User: The target is A-type ATP synthase subunit C (atpC) from Archaeoglobus fulgidus.

Target sequence: MITMIYKGNRAAWAYIVARTKVMKSRLLKPEDFRKLLNMEFDEIVRYIGETEYKKEIDELGYKFTGPRLLDHALYANLARTYRKLIEVSFGASKFLIMKYLEKWDVWNIINIIRGKMANVQPEVVDDILVPAGERDMDFWKTLLVKDIEEIVKSFEGTPYYEPLSKIGSEDMSKIEDGLYKVYYRELLKLNPSDFAMKLFLDFIKMEIDIRNVKTLLRLKAEDATPDEIMECTIPGGYELTEEELRKLAAMPIDEMIKALEGYWFWNDVQIEGKEVAAVEIEFDKVWIKTISKRASNYPLSILPVLQYIVLKKVEVDNLRVLGWGKYYGLPSEEIERQMVIL

Starting nanobody: QVQLQESGGGLVQAGGSLRLSCTTSGQTEKTYVFSWFRQAPGEEREFVGVINPSGGRTYYADSVKGRFTISRDNAKNTFYLQMNSLKTEDTAVYYCAAKLYYRWHTSPLAYDYWGQGTQVTVSS

The two are predicted to dock like this:
Amino acid sequence: MITMIYKGNRAAWAYIVARTKVMKSRLLKPEDFRKLLNMEFDEIVRYIGETEYKKEIDELGYKFTGPRLLDHALYANLARTYRKLIEVSFGASKFLIMKYLEKWDVWNIINIIRGKMANVQPEVVDDILVPAGERDMDFWKTLLVKDIEEIVKSFEGTPYYEPLSKIGSEDMSKIEDGLYKVYYRELLKLNPSDFAMKLFLDFIKMEIDIRNVKTLLRLKAEDATPDEIMECTIPGGYELTEEELRKLAAMPIDEMIKALEGYWFWNDVQIEGKEVAAVEIEFDKVWIKTISKRASNYPLSILPVLQYIVLKKVEVDNLRVLGWGKYYGLPSEEIERQMVIL
Amino acid sequence: QVQLQESGGGLVQAGGSLRLSCTTSGQTEKTYVFSWFRQAPGEEREFVGVINPSGGRTYYADSVKGRFTISRDNAKNTFYLQMNSLKTEDTAVYYCAAKLYYRWHTSPLAYDYWGQGTQVTVSS
Repeated sequence: MITMIYKGNRAAWAYIVARTKVMKSRLLKPEDFRKLLNMEFDEIVRYIGETEYKKEIDELGYKFTGPRLLDHALYANLARTYRKLIEVSFGASKFLIMKYLEKWDVWNIINIIRGKMANVQPEVVDDILVPAGERDMDFWKTLLVKDIEEIVKSFEGTPYYEPLSKIGSEDMSKIEDGLYKVYYRELLKLNPSDFAMKLFLDFIKMEIDIRNVKTLLRLKAEDATPDEIMECTIPGGYELTEEELRKLAAMPIDEMIKALEGYWFWNDVQIEGKEVAAVEIEFDKVWIKTISKRASNYPLSILPVLQYIVLKKVEVDNLRVLGWGKYYGLPSEEIERQMVIL
Repeated sequence: QVQLQESGGGLVQAGGSLRLSCTTSGQTEKTYVFSWFRQAPGEEREFVGVINPSGGRTYYADSVKGRFTISRDNAKNTFYLQMNSLKTEDTAVYYCAAKLYYRWHTSPLAYDYWGQGTQVTVSS
């Protein structure tokens, strides 16, 4: 079906890549973040109010103040940006963009459930919802007022029902892992029928590797058993296959770290003397560098579009960490440690 | 499931001290970041401080730095907030909170699990 509809032609990719290049040119640069790190919270909000975030800051400024204004504006802009990308795409590009962005349904499910369990007010959870996946905002707002049983029932007949049905009998972290396992499993069912699909699937498998190496390091640092580690990893990695992960999980941590030096993601990564969070940020930097290089090597493909999708999310994450840290008066150096800046 | 329960709140004179406890249950020890937050009437929840589980490092909001100390007793699955030199501005409901991943955050929206809260009232 999809292969017969797609005629992986250069004109179709040229259009979406050109649109994406314009959108990417509006991303904040490292020098913007250097300026922002020297600002106080109110200055930061004014600064981003003169960027791509102007619309959201202007529209929300009468309803929200402080860090909630920032959160709501950042996630609303993220959603609008991703929906715009879908809107201006067609054929193969639209299909792949929509499939990749389905992860935001997982994000929304997780945050709504966490909010219910913690008795967080629905309007607070609403600040961070991203209606960029399969479901629209009306669907998510409906879930905000349902109890957990009703939320789970809303996913009957979908692959997401199985992990959701275990709420109450499994730890929430295992439910979250289960939801992402479903997301990646469904993506990996796509047939590598042409080069465009192969580029997409390789990207997904490499993203899985980045997720899994972070999980492996975190859980080894906590003395988790190999079986516990394997339960938390996502099958289908590029080089970190299930067999490779099982071998690594069984090693003493020092031996495992040495073995990791042989994988694609181990490029100048420094572990010595670093906290787990700092090491995870190093892998996020490696991921950004890798997707940027691959997008440059395949400029008329899905890769420049996927690169932009990732970079936009990283920018939103950085701005959130920055604004909230400044609001509470944390040192700029500590705030910077929590950010991903190349 | 992760469950959090605060205790130790009460009425205290300005300049006094109070110690809050947060007892945790479930699989919370190694995979979660723990923080203290507070909320005064009519205001949003605000960050008080965090303990970084991997390094044992602590960070505090400017408003409480030097007066409040977070500590952990792994044997009892309990976090403490030692509050010294209390001011009337410290009057609030205090919450302990947890999030799943090591990257900690000062935004309450980054936290997934919350206790029920304990009232601290500082009288002048």

All structures and binding changes here are computed predictions for each variant, not measurements.

For the first step, what's the binding outcome of R103Q with L109S?

Advisor: A large predicted reduction, so the starting design remains the current lead. Both mutations are in the binder's CDR3 loop. Arg103 forms a salt bridge with target Asp284, rests against target Ile281 and hydrogen-bonds to the backbone of target Gln338, while Leu109 touches target Val124 and Ile128. The variant cannot be placed reliably on the target. Losing the charge or the hydrophobic contact could each be responsible.

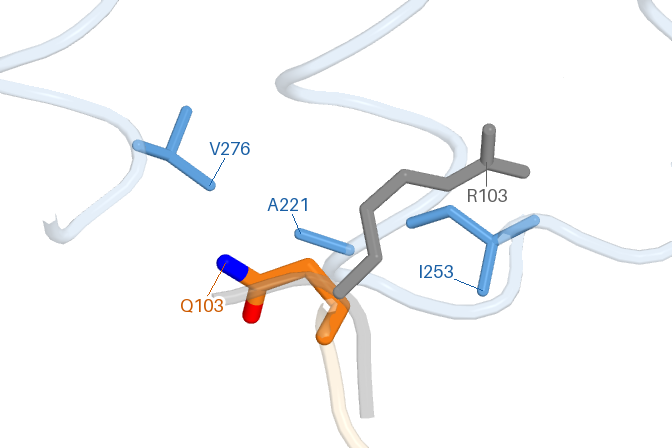
R103Q near target Ala221, Ile253 and Val276, with the old binder overlaid on the new pose, the old side chain gray, the new one orange and target residues blue. In every panel, a dashed line is a polar contact in that particular model; some don't hold up in repeat predictions, and the text doesn't count them.

User: Does K30V with H105I improve recognition of the target?

Advisor: No, predicted recognition worsens greatly, and neither mutation is kept. Lys30 in CDR1 pairs with target Asp223, and His105 in CDR3 lies against target Arg320, Val321 and Trp324. Valine cannot keep that salt bridge, and isoleucine, branched near the backbone, may fit poorly. With no dependable pose for the variant, both explanations are tentative.

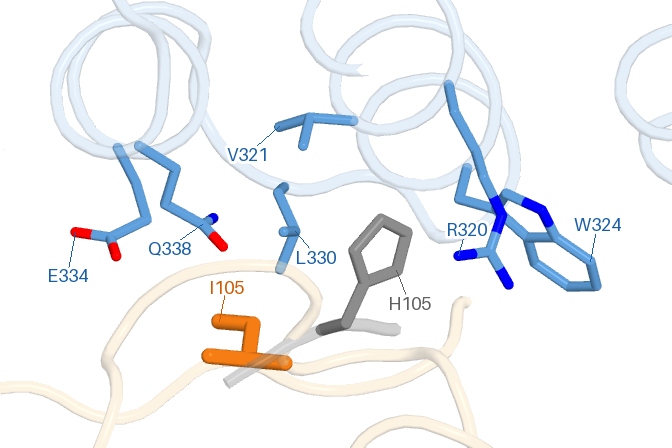
H105I with target Arg320, Val321, Trp324, Leu330, Glu334 and Gln338.

User: Does the variant with H105L and L109V bind less or more avidly than the current lead?

Advisor: More avidly, by prediction, and it becomes the current lead. In CDR3, Leu105 leaves the histidine's partners for target Glu334 and Gln338, while the shorter Val109 keeps target Ile128 but no longer reaches Val124. Elsewhere, binder Thr31 gains contact with target Val276, and the framework loses backbone hydrogen bonds to target Tyr328. The binder seems to settle differently, though neither mutation can take the credit alone.

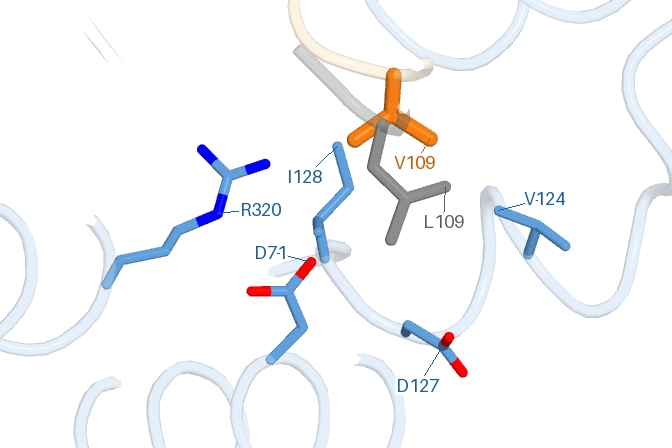
L109V with target Val124, Asp127, Ile128 and Arg320.

User: Would you expect S107E to loosen this binder's hold?

Advisor: No, the modelled hold is about the same, and the current lead stays. Ser107 in CDR3 hydrogen-bonds to target Arg320 and touches target Trp324. Glutamate makes a salt bridge with the arginine and a hydrogen bond to the tryptophan, but sits near the negatively charged target Asp71. Binder Lys30 also loses its salt bridge, so gains and costs may cancel.

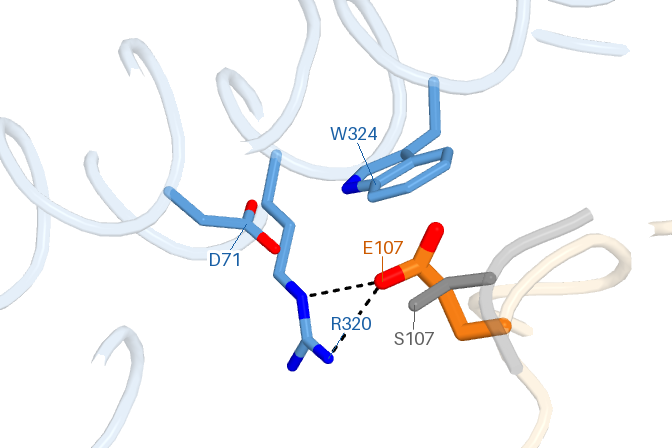
S107E with target Asp71, Arg320 and Trp324.

User: Evaluate V109D: better binder, worse binder, or equivalent?

Advisor: A far worse binder in the prediction, so Val109 stays. This CDR3 valine leans on target Ile128, and with aspartate no trustworthy pose emerges. Because the mutation comes alone, it shows that this position matters. A likely reason is that a carboxylate must shed water to sit on a hydrophobic surface and gains little in return.

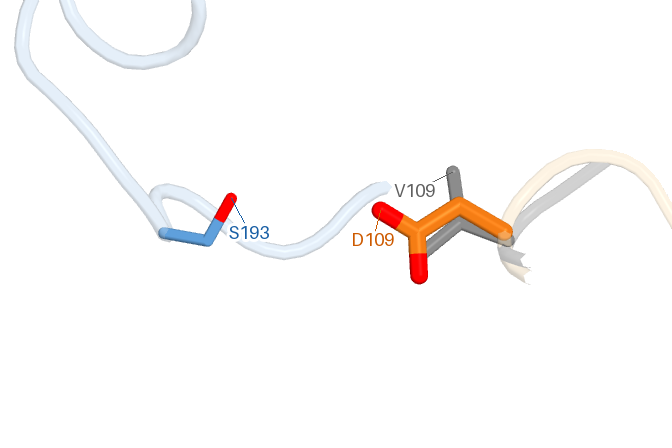
V109D near target Ser193, with the old binder overlaid on the new pose.

User: What's the binding outcome of S107K with V109L?

Advisor: A large computed reduction, and both are dropped. Binder Ser107 contacts target Arg320 and Trp324, and binder Val109 meets target Ile128; their replacements have no reliable placement. Leu109 is compatible with binding in the starting model, so suspicion falls more on lysine, which would put a positive charge beside target Arg320. This step does not isolate it, however.

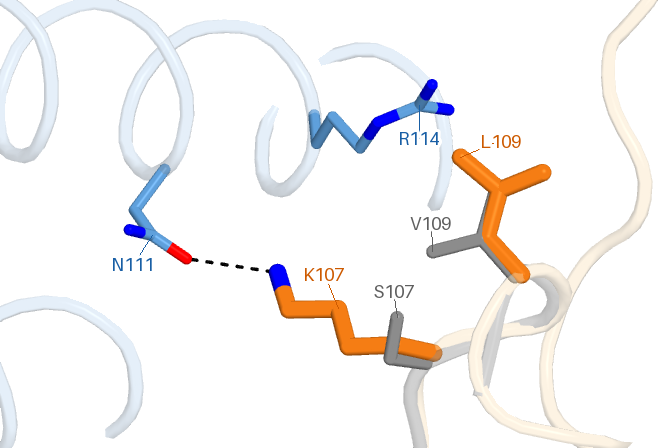
S107K and V109L near target Asn111 and Arg114, with the old binder overlaid on the new pose.

User: Does L105S with V109L confer improved recognition?

Advisor: No, recognition is predicted to worsen sharply, leaving the current lead in place. Binder Leu105 rests against target Glu334 and Gln338, and a small polar serine would offer much less surface there. The variant's pose is too uncertain to confirm this. Exchanging binder Val109 for leucine beside target Ile128 may also contribute, since the previous step shares that mutation.

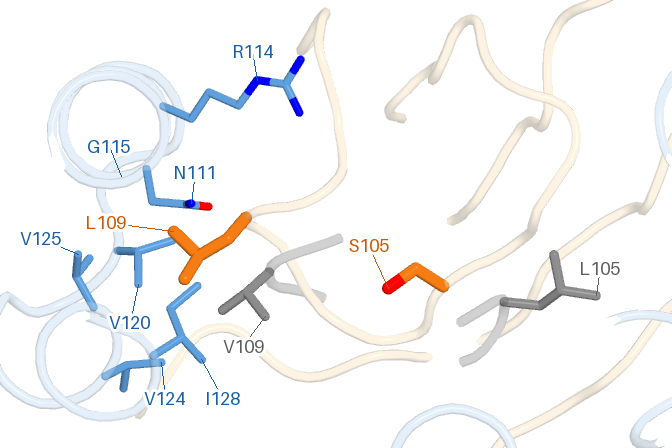
L105S and V109L with target Asn111, Arg114, Val120, Val124 and Ile128.

User: With Q27R and L100Y, does the nanobody bind less or more avidly?

Advisor: More avidly, as modelled, and both mutations enter the current lead. Gln27 in CDR1 has no steady partner, whereas arginine reaches target Glu228 to form a salt bridge. In CDR3, Tyr100 keeps leucine's contact with target Arg218, extends to target Val276 and Glu280, and hydrogen-bonds to that glutamate. Both plausibly suit this acidic surface, one through charge and the other through its ring and hydroxyl, but their shares are unknown.

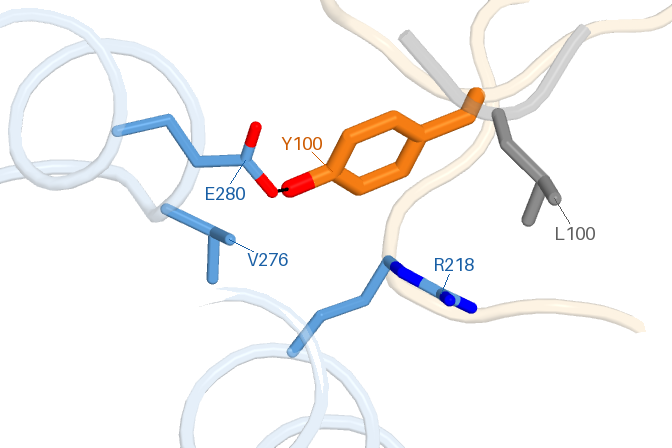
L100Y with target Arg218, Val276 and Glu280.

User: Would you expect Y100Q with A110M to loosen the hold?

Advisor: No, the predicted hold is essentially unchanged, and neither is carried forward. Binder Gln100 gives up target Val276 and Glu280 but stays against target Arg218, hydrogen-bonding to it and to target Glu222. Further along CDR3, Ala110 has no steady contact, while methionine reaches target Arg320. These new contacts may make up for those of the tyrosine.

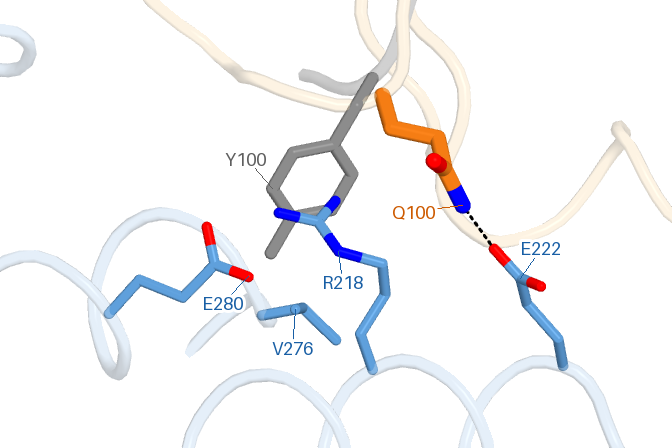
Y100Q with target Arg218, Glu222, Val276 and Glu280.

User: Evaluate R27Q with Y100R: better, worse, or equivalent?

Advisor: A much worse predicted binder, so the current lead stands. The mutations remove binder Arg27's salt bridge with target Glu228 and the tyrosine that meets target Arg218, Val276 and Glu280. No convincing pose results. Earlier leads tolerate Gln27, which suggests, without proving, that binder Arg100 is repelled by target Arg218.

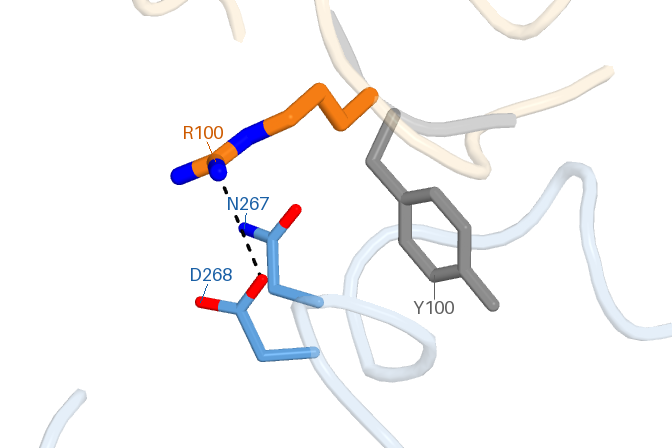
Y100R near target Asn267 and Asp268, with the old binder overlaid on the new pose.

User: What's the binding outcome of Y101V with A110E?

Advisor: A large predicted improvement, making this the current lead. In CDR3, Tyr101 touches target Glu275 and Ala277 and hydrogen-bonds to target Glu334; valine keeps only the alanine contact. Binder Glu110, replacing an unengaged alanine, lies along target Ile128 and forms a salt bridge with target Arg320.

The loop also rearranges: binder Trp104 moves from target Asp317, Arg320 and Val321 to Leu330 and Gln338, and binder Leu105 picks up target Val321. The salt bridge may anchor the loop while the smaller valine gives it room, but the two effects are not separated.

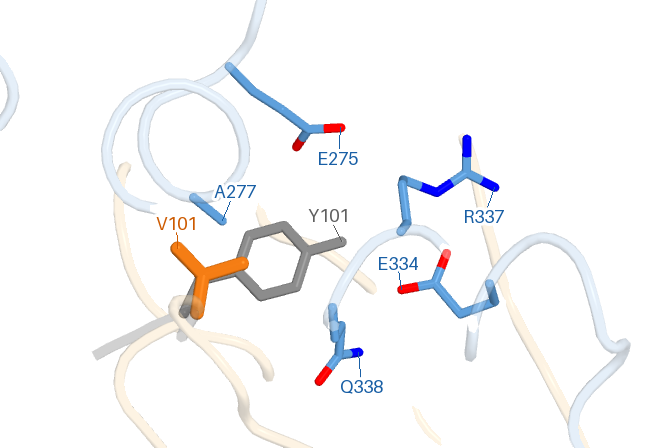
Y101V with target Glu275, Ala277, Glu334, Arg337 and Gln338.

User: Does Y102W with R103H improve recognition?

Advisor: No, computed recognition worsens slightly, and neither is kept. In CDR3, Trp102 retains tyrosine's contact with target Glu280 and hydrogen bond to target Asp284, but loses target Ile281. Binder His103 still bonds to the backbone of target Gln338 and gains target Val321, yet lacks arginine's salt bridge to target Asp317, hydrogen bond to Asn318 and contact with Ile281. The surviving contacts may explain why the cost is small.

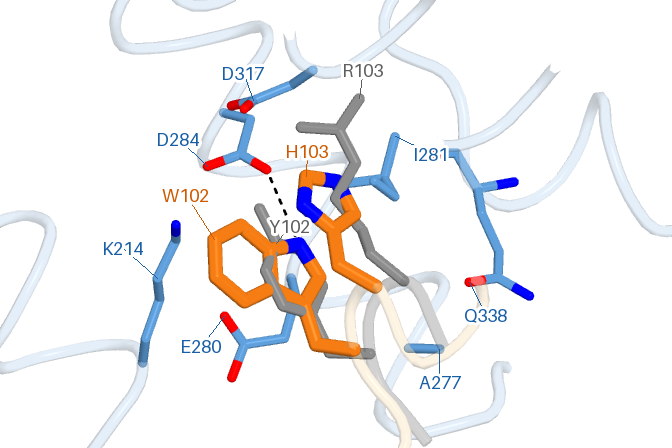
Y102W and R103H with target Glu280, Ile281, Asp284, Asp317 and Gln338.

User: On the current lead, does S107E make the nanobody bind less or more avidly?

Advisor: Far less avidly, by prediction, so Ser107 stays. Serine touches target Trp324; glutamate keeps that contact and again pairs with target Arg320, close to target Asp71. This time binder Glu110 already engages that arginine, so a second carboxylate may crowd the site with negative charge. Binder Tyr102 also loses target Ile281, and binder Arg103 loses its packing against target Asp317 and its hydrogen bond to target Asn318. A mutation that is neutral in one background can be costly in another.

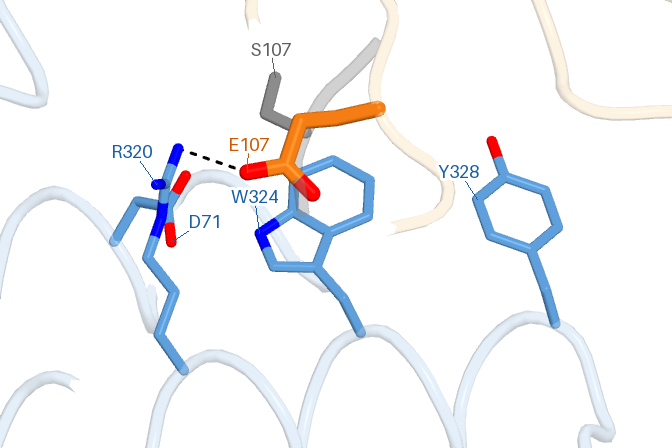
S107E with target Asp71, Arg320, Trp324 and Tyr328.

User: Would you expect Y100D with P108Y to loosen the hold?

Advisor: Yes, the modelled hold loosens greatly, and the current lead is retained. In CDR3, Tyr100 contacts target Arg218 and hydrogen-bonds to target Glu280, while Pro108 sits against target Trp324. Aspartate could repel that glutamate, and replacing the rigid proline with a bulky tyrosine could reshape the loop. The variant has no settled pose to distinguish these possibilities.

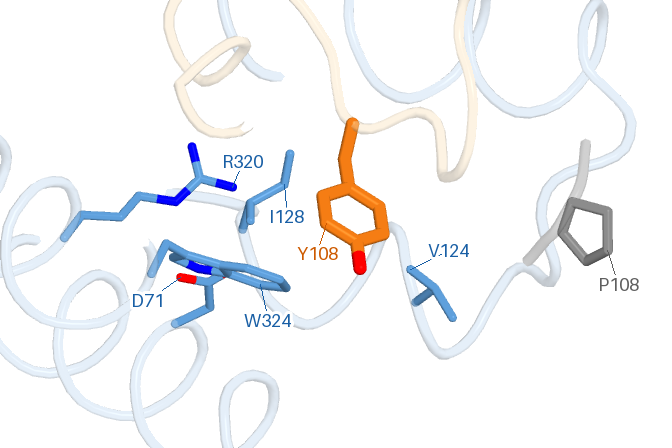
P108Y near target Val124, Ile128, Arg320 and Trp324, with the old binder overlaid on the new pose.

User: Which design ranks highest, and what does this target want from a binder?

Advisor: The best design carries Q27R, L100Y, Y101V, H105L, L109V and A110E, and is predicted to bind far better than the start.

Its sequence: QVQLQESGGGLVQAGGSLRLSCTTSGRTEKTYVFSWFRQAPGEEREFVGVINPSGGRTYYADSVKGRFTISRDNAKNTFYLQMNSLKTEDTAVYYCAAKYVYRWLTSPVEYDYWGQGTQVTVSS

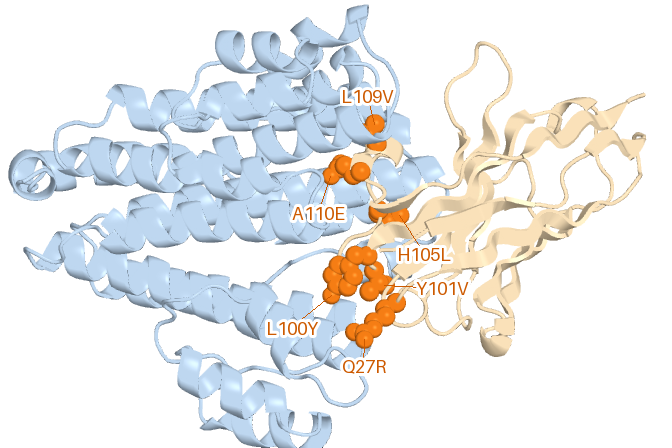
The whole final complex, with the target pale blue, the binder pale orange and side chains that differ from the start as orange spheres.

The predictions favor an interface carried mainly by CDR3, with nonpolar side chains against the target's helices. Binder Leu105 nestles among target Val321, Gly325, Leu330 and Ile335, binder Val101 meets target Ala277, binder Pro108 meets target Trp324, and binder Val109 meets target Val124. Binder Trp104 and framework Phe47 and Tyr59 add contacts around target Leu330.

Around these, they favor complementary charges: binder Glu110 with target Arg320, binder Arg103 with target Asp317, and CDR1 Arg27 and Lys30 with target Glu228 and Asp223. Hydrogen-bonding side chains suit binder positions 100 and 102, where tyrosines reach target Glu280 and Asp284.

The clearest things to avoid in the binder, as predicted, are aspartate at 109 and glutamate at 107 in the design carrying Glu110; a small neutral serine suits 107. Charged residues at 100, lysine at 107, serine or isoleucine at 105, and replacing Lys30, Arg103 or Pro108 also look unfavorable, though that evidence comes only from paired mutations.